# A helical minibinder on GDP-mannose pyrophosphatase

A lone histidine stands out in this binding site, a polar ring on a β-strand beside a largely hydrophobic stretch of helix and loop. It belongs to the target, GDP-mannose pyrophosphatase from a Deltaproteobacteria bacterium, against which a 79-residue minibinder was designed. All structures and effects described here were computed by comparing predicted complexes, and none was measured.

Target sequence: MGRIHRKNNAEAVIIIAKMEPSERYIIIRQFRPPTNSYILEFPAGLVDRGETRDQTAIRELSEETGYVGEVEKISPRLYSSPGILSEAVSFAHMQVDENLPDNQRPKARNEPGEFITVFKKSVDEILEFFNQEFSHGVKFDVKLYSYFLAQEVL

Starting binder: NEEIVERLMDKREKEMKEVIKEEFPPEDQEEAEEMLESFFIVLFYFFAFVNPDLSEEEIEEALEQAMESFKEFLKMQLQ

Co-folded model of the target and the binder:
Amino acid sequence: MGRIHRKNNAEAVIIIAKMEPSERYIIIRQFRPPTNSYILEFPAGLVDRGETRDQTAIRELSEETGYVGEVEKISPRLYSSPGILSEAVSFAHMQVDENLPDNQRPKARNEPGEFITVFKKSVDEILEFFNQEFSHGVKFDVKLYSYFLAQEVL
Amino acid sequence: NEEIVERLMDKREKEMKEVIKEEFPPEDQEEAEEMLESFFIVLFYFFAFVNPDLSEEEIEEALEQAMESFKEFLKMQLQ
């Protein structure tokens, strides 16, 4: 039994939000004190008590970026096979309608001490964007990097 | 299909753990292995659920390319 069948873990939702019709992905940059670095990431958060993964995705996208989206699909809960990571991970694919009034002037509700910059990038812009951020000392969350790498090799 | 994907990826994950052990300083190895686990969660999602119709040969070719790119990613992130 592999990456699908573990039990009793905290749950994280990784938000793969795509704006329509431009097909731009919503990506954030955040300073992470443990790394003393800015990190480029997908929006993400933990599933709160009493929430479904869909509700978490909608809430965290709104809080971190101010965008209103709908969940298109969610992956199964995925786990590390050897068990280094202690939490389950789900990928929530979200659609963000650019034409909704609430999405024309999004207002994030960041917590105190959070400094989140929001980017919207198409697949064609991703490599150059990553190179530019890297040249300024920004590091990458591995799930963000891996997602776009997987799209390139597949 | 999930079982085949998991088997192929477990083989490559073991190979990359050996690379981490040989090529990275001990203080970076735990972080590198955590990155590897997250990297493989994403790849598993892609091969098993996003593009489930790939042949075994296509998965192996994609894994070869992805492993090479991941090695470069580790160097960029842990320097």
């Amino acid at each position: 039994m592999g990456r699908i069948h573990r039990k009793n873990n905290a749950e994280a939702v990784i938000i793969i939000a795509k704006m329509e019709p431009s097909e731009r992905y919503i990506i954030i940059r955040q300073f992470r004190p443990p790394t003393n670095s800015y990190i480029l990431e997908f929006p993400a958060g933990l599933v709160d008590r009493g929430e479904t993964r869909d509700q978490t995705a909608i809430r965290e996208l709104s809080e971190e970026t101010g965008y209103v989206g709908e969940v298109e699909k969610i992956s199964p809960r995925l786990y590390s096979s050897p068990g280094i990571l202690s939490e389950a991970v789900s990928f929530a694919h979200m659609q963000v309608d650019e034409n909704l009034p609430d999405n024309q002037r999004p207002k994030a509700r960041n917590e105190p001490g959070e400094f989140i910059t929001v980017f919207k990038k198409s697949v064609d812009e991703i490599l150059e964007f990553f190179n530019q951020e890297f040249s300024h000392g920004v590091k990458f969350d591995v799930k963000l990097y891996s997602y776009f790498l997987a799209q390139e090799v597949l | 299909n999930e079982e085949i994907v998991e088997r192929l990826m477990d083989k490559r994950e073991k190979e990359m753990k050996e690379v981490i052990k040989e090529e990275f300083p001990p203080e970076d190895q735990e972080e590198a292995e955590e990155m590897l686990e997250s990297f493989f969660i994403v790849l598993f999602y892609f091969f098993a659920f996003v593009n489930p119709d790939l042949s075994e040969e296509e998965i192996e070719e994609a894994l070869e390319q992805a492993m090479e790119s991941f090695k470069e990613f580790l160097k960029m992130q842990l320097q």

In the starting model, the binder's second helix lay across the target's Leu78, Phe91 and His93 and the helix running from Val142 to Val153. Its third helix reached the target's Phe134, Lys139, Phe140 and Tyr145. Each step mutated the parent sequence, meaning the best design up to that point.

## The rim of the site

Predicted affinity after N51K+Q77M stood level with that of the parent sequence. Binder position 51, in a loop, only grazed the target's Leu154 as either residue. On the third helix, Gln77 had hydrogen-bonded to the target's Lys139 and Phe140; methionine gave up those bonds, kept the packing and reached Phe134. Nonpolar contact may have offset the lost bonds. The parent was retained.

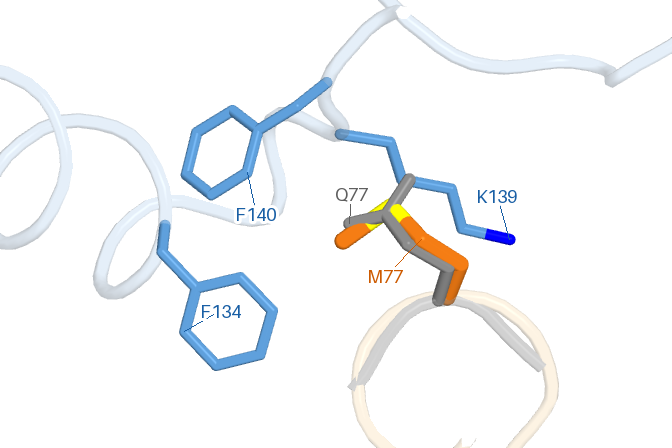
Q77M beside the target's Phe134, Lys139 and Phe140, with the old side chain gray, the new one orange and target residues blue. Throughout, dashed lines are the polar contacts of just the one model drawn; the text follows the consensus of the predictions, so the two can differ.

E37N left the binder about as potent as the parent in the prediction. Glu37, on the second helix, had hydrogen-bonded to the target's Ser80 and rested against Ile84 and Leu85, whereas the shorter asparagine merely brushed Ser80. Those contacts apparently contributed little, and the mutation was not adopted.

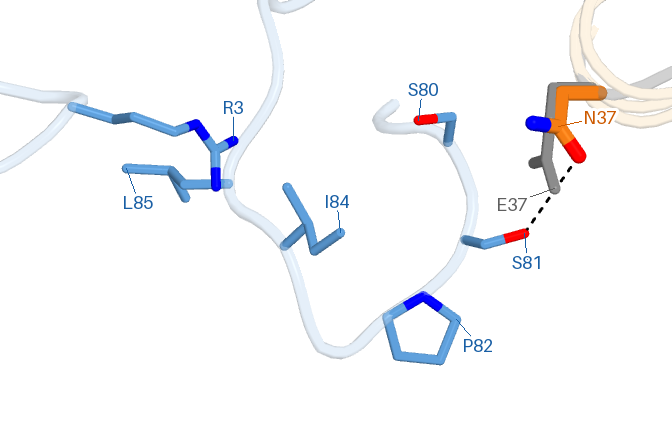
E37N near the target's Ser80, Ile84 and Leu85.

With L43A+L54A, computed affinity fell far below the parent's. The binder's Leu43, on the second helix, and Leu54, in the following loop, had only skimmed the target's Ala150 and Leu154, respectively, and neither alanine made lasting contact. Such small direct losses hardly explain the drop. The leucines may have braced the binder itself, since its Phe39 and Phe46 also lost target contacts.

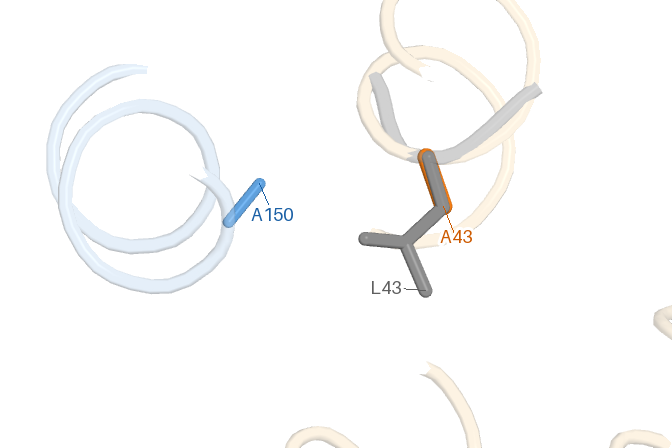
L43A opposite the target's Ala150.

## The strand surface and its loop

Put simply, Y45H was predicted to make the binder stick about as tightly as before. Tyr45, on the second helix, had covered the target's Ser75, Leu78 and Phe91 and hydrogen-bonded to His93. Histidine kept the Phe91 contact and the bond, so a smaller ring seemed sufficient, though not enough to displace the parent.

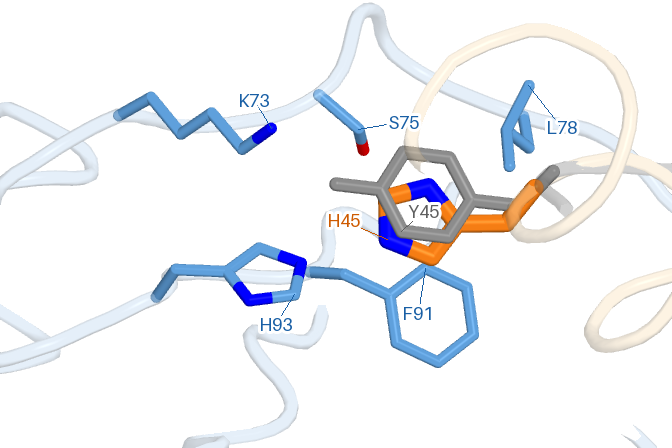
Y45H among the target's Ser75, Leu78, Phe91 and His93.

Under I41M, modelled affinity moved upward. One turn earlier on the same helix, Ile41 had touched the target's Leu78 and Phe91. Methionine kept both and extended to Tyr79, Ser80, Val89 and Lys143. Its longer, unbranched side chain probably filled space between loop, strand and helix that isoleucine could not reach. This variant became the parent sequence.

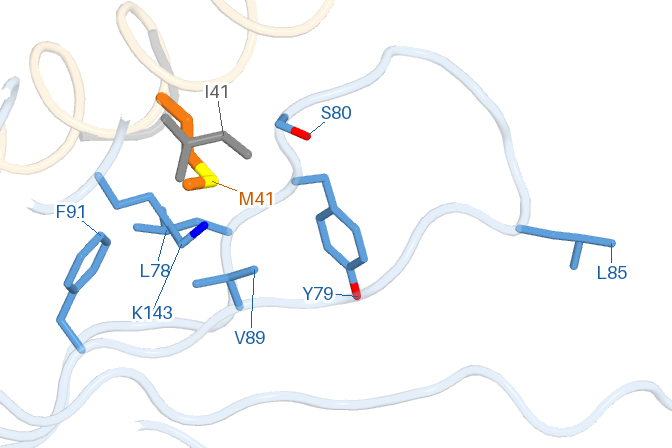
I41M among the target's Leu78, Tyr79, Ser80, Val89, Phe91 and Lys143.

## Along the target's C-terminal helix

The Q77M variant, now tested singly, was expected to bind about as well as the new parent. Again the binder traded its hydrogen bonds to the target's Lys139 and Phe140 for added packing on Phe134. This edge seemed to accept either chemistry, and glutamine stayed.

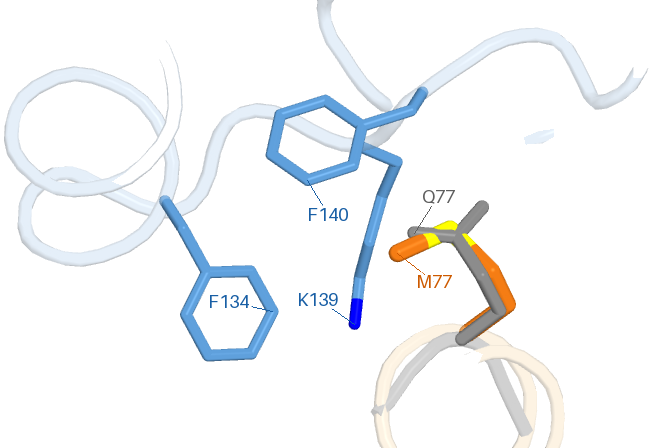
Q77M against the target's Phe134, Lys139 and Phe140.

Predicted affinity after M35L+F73S stood far below that of the parent. Leucine at binder position 35 preserved the contact with the target's Val142. On the third helix, however, Phe73 had spanned the target's Phe140, Val142 and Tyr145, and serine reached only Tyr145. Uncovering that hydrophobic patch is the likelier cause, although the mutations were not separated.

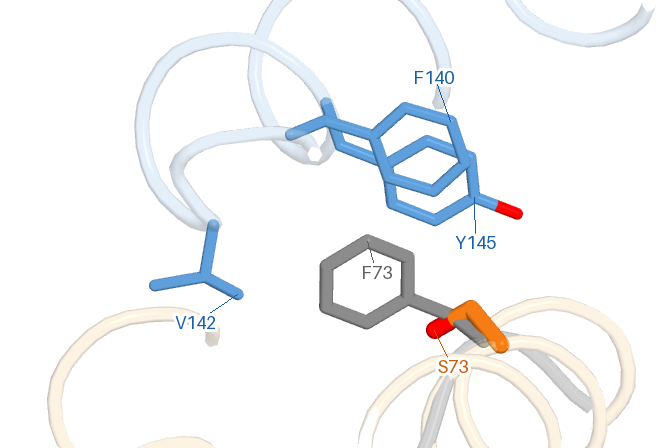
F73S facing the target's Phe140, Val142 and Tyr145.

N51Y rendered the binder less potent than the parent in the model. Both asparagine and tyrosine lay against the target's Leu154, so the local contact offers no explanation. Farther away, the binder's Met35, Leu43 and Ala66 lost contacts, suggesting that a rigid ring in this loop altered how the helices were seated.

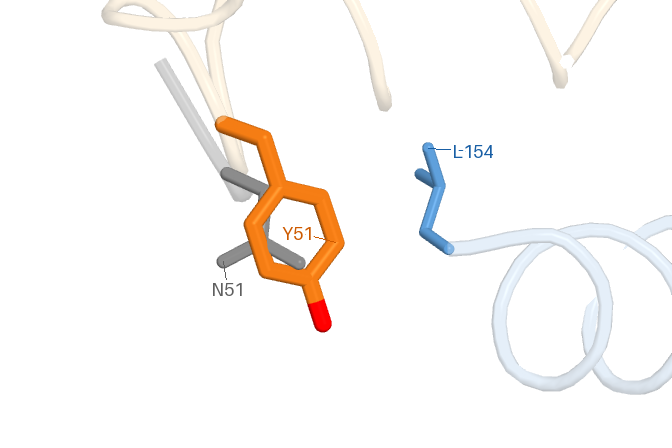
N51Y next to the target's Leu154.

With F70L, computed affinity decreased relative to the parent. Phe70, on the binder's third helix, had lightly touched the target's Val142, Tyr145 and Leu149, while leucine held no consistent contact. The binder's Met35 and Ser38 also left Val142, though Phe39 moved onto it. The ring may have helped organize the surrounding packing.

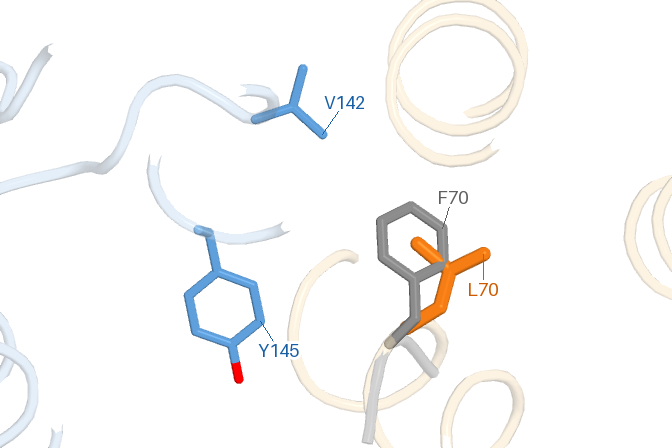
F70L near the target's Val142 and Tyr145.

## Between the target's strands and helix

Put simply, V50E+N51R was predicted to make the binder stick more tightly. Val50, at the end of the second helix, had made no stable contact with the target. Glutamate hydrogen-bonded to the target's His93 and Tyr147 and packed against the tyrosine, while Arg51 lay on Leu154 as asparagine had. A carboxylate suits those two polar rings and plausibly supplied the gain, but neither mutation was tested alone. Both joined Met41 in the parent sequence.

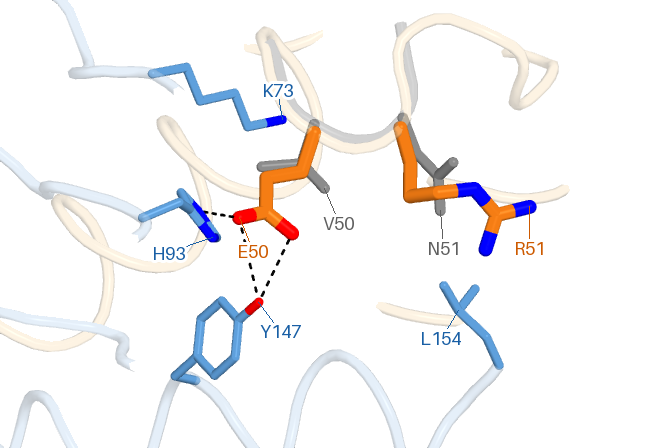
V50E+N51R with the target's Lys73, His93, Tyr147 and Leu154.

Under V42N, modelled affinity moved sharply downward. Val42, in the middle of the second helix, had nestled among the target's Phe91, Lys143, Ser146 and Tyr147. Asparagine gained a hydrogen bond to Ser146 but lost Tyr147, and the binder's Met41 and Phe46 also shed contacts. The new bond probably could not repay the cost of burying an amide in this mostly nonpolar pocket.

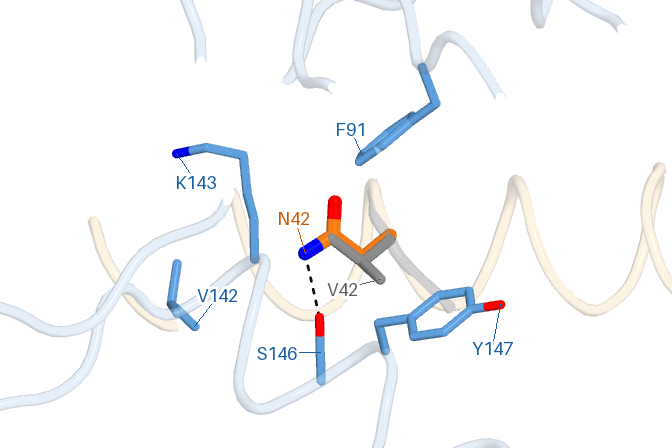
V42N surrounded by the target's Phe91, Lys143, Ser146 and Tyr147.

The E37R variant was expected to bind about as avidly as the parent. The binder's Glu37 by then rested on the target's Ser80 and Ser81; arginine packed on Ser80 and hydrogen-bonded to its backbone. Even reversed charge seemed unimportant beside this uncharged stretch of loop, and glutamate remained.

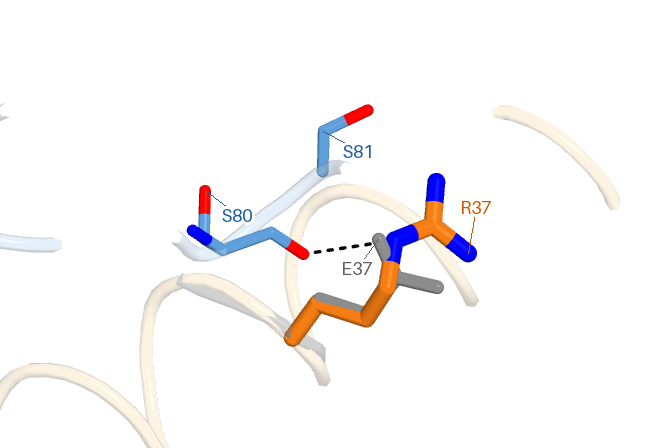
E37R beside the target's Ser80 and Ser81.

Predicted affinity after F46W stood far below the parent's. Tryptophan, on the second helix, touched the same target residues as phenylalanine: Tyr147, Ala150, Gln151 and Leu154. One turn away, however, the binder's Glu50 lost its hydrogen bonds to the target's His93 and Tyr147 and formed a salt bridge with Lys73 instead. The larger ring may have crowded the glutamate out of a more favorable position.

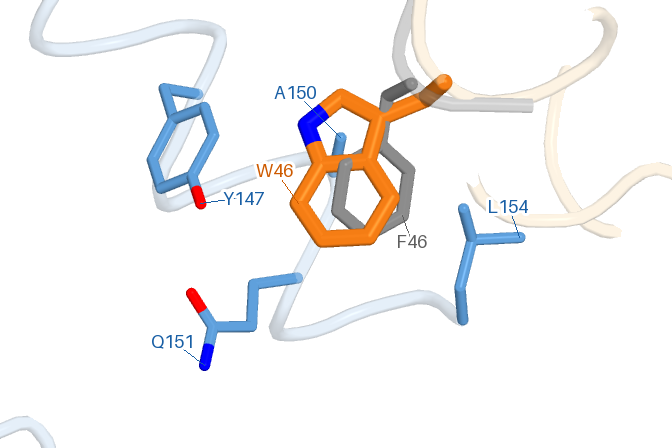
F46W against the target's Tyr147, Ala150, Gln151 and Leu154.

## The flanks of the binder's helices

F39Y+F44H made the binder much less potent than the parent in the prediction. On the second helix, Tyr39 pressed more closely on the target's Val142, Ser146 and Leu149 than phenylalanine had, while His44 lost the contact that Phe44 had made with the target's Leu78. The binder's Glu50 also released His93. Either a poorly accommodated hydroxyl or the lost hydrophobic cover could have been responsible.

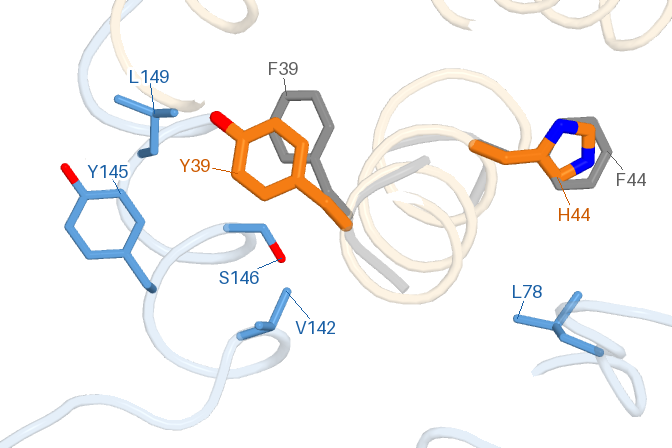
F39Y+F44H with the target's Leu78, Val142, Ser146 and Leu149.

With Y45F+A66I, computed affinity roughly matched that of the parent, which was kept. Lacking a hydroxyl, the binder's Phe45 lost the bond to the target's His93, but it retained the other packing and added Ile16 and Tyr147. On the third helix, Ile66 added the target's Ala150 to alanine's contacts with Leu149 and Val153. The bond from position 45 thus appeared dispensable, at least alongside this extra packing.

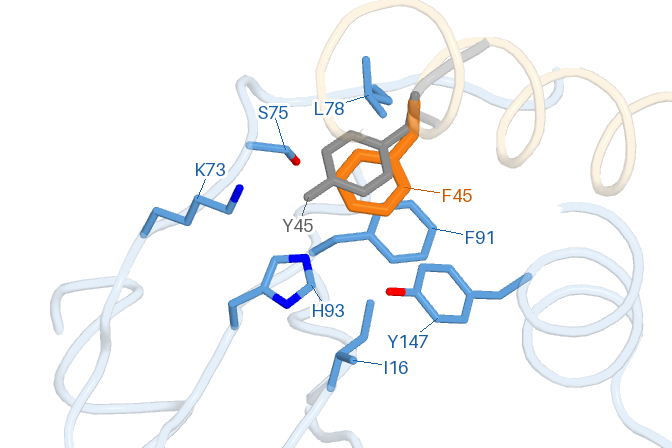
Y45F among the target's Ile16, Leu78, Phe91, His93 and Tyr147.

Put simply, F39H+F70I was predicted to leave the binder's grip about the same. Where Phe39 had made only glancing contact, histidine packed on the target's Val142 and Tyr145 and hydrogen-bonded to Ser146. Binder position 70 shifted from Val142 and Tyr145 to Leu149. Given the earlier cost of F70L, either isoleucine fitted better than leucine or the histidine compensated. The pair was not carried forward.

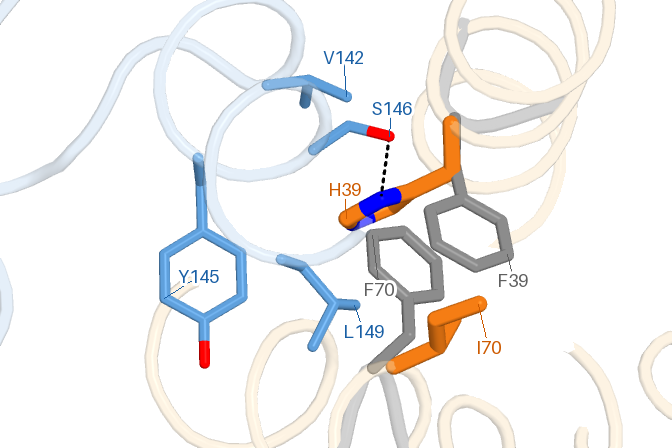
F39H+F70I along the target's Val142, Tyr145, Ser146 and Leu149.

Under L43M+Q79Y, modelled affinity barely moved, and the parent stood. The binder's Met43 settled against the target's Ser146 and Ala150, which leucine had only brushed. At the binder's C-terminus, tyrosine lost glutamine's faint contact with the target's Lys139. Unlike the earlier alanine, methionine preserved hydrophobic bulk at position 43, which may be what matters there.

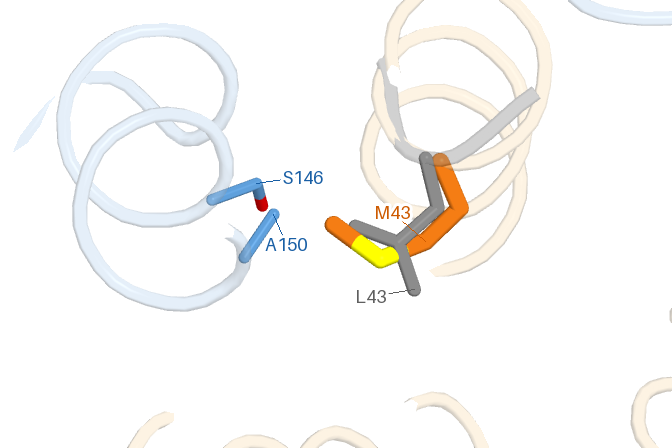
L43M beside the target's Ser146 and Ala150.

The S69W+F73L variant was expected to bind far less avidly than the parent. Both positions lie on the binder's third helix. Trp69 reached the target's Glu152 and Val153 but lost serine's backbone hydrogen bond with Tyr145, while Leu73 no longer reached Phe140. That bond had also vanished in neutral steps, so tryptophan's bulk or the missing phenylalanine ring seems a likelier cause.

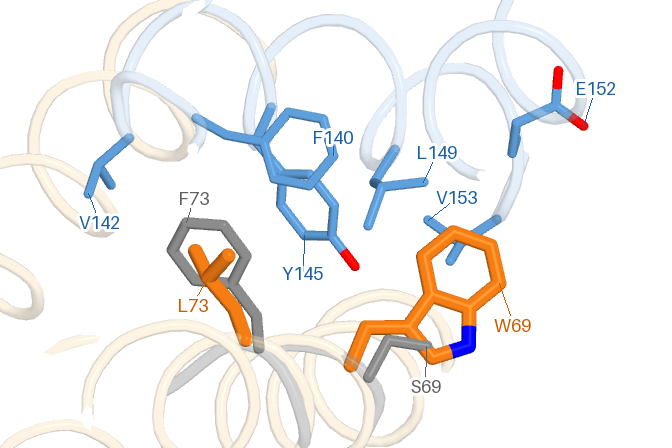
S69W+F73L facing the target's Phe140, Val142, Tyr145, Leu149, Glu152 and Val153.

Predicted affinity after E37H+Q65V stood level with that of the parent, which was again retained. The binder's His37 touched the target's Ser80 and Ser81 just as glutamate had, and Val65, on the third helix, took over glutamine's contact with the target's Val153. Both peripheral positions appeared tolerant of different chemistry.

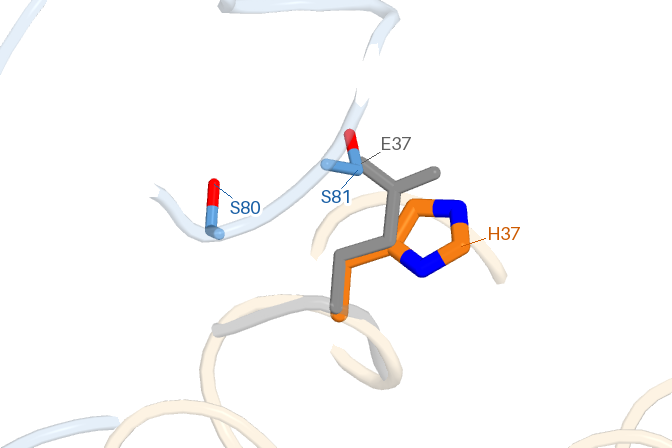
E37H next to the target's Ser80 and Ser81.

## The whole interface

The best design overall carried I41M+V50E+N51R. It was predicted to bind better than the starting design, with a confidently modelled interface.

Final binder: NEEIVERLMDKREKEMKEVIKEEFPPEDQEEAEEMLESFFMVLFYFFAFERPDLSEEEIEEALEQAMESFKEFLKMQLQ

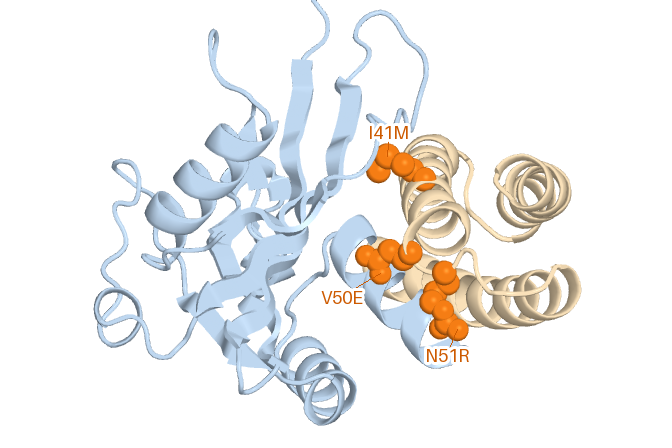
The final complex, with the target pale blue, the binder pale orange and side chains that differ from the start shown as orange spheres.

The predictions favored a hydrophobic center on the binder's second helix. Position 41 did best with a long, flexible methionine reaching the target's Tyr79, Val89 and Lys143. Position 42 suited a small nonpolar valine against the target's Phe91 and Tyr147, and position 46 suited phenylalanine against Tyr147 and Ala150. At the polar edge, the favored design placed Glu50 against the target's His93 and Tyr147, with Arg51 alongside, a benefit seen only for the pair.

On the third helix, the models supported keeping Phe73 over the target's Phe140, Val142 and Tyr145, and preferred phenylalanine to leucine at position 70. The case for Phe73 rested on paired mutations, as did that for keeping Leu43, Phe44, Leu54 and a small residue at 69. Binder positions 37, 65 and 77 appeared forgiving, and position 45 accepted each aromatic ring tried.

The predictions argued against burying an amide at binder position 42, enlarging 46 to tryptophan, placing tyrosine at 51, or trimming Leu43 and Leu54 together to alanine. They favored filling unused space and pairing the target's polar rings while leaving the central hydrophobic packing undisturbed.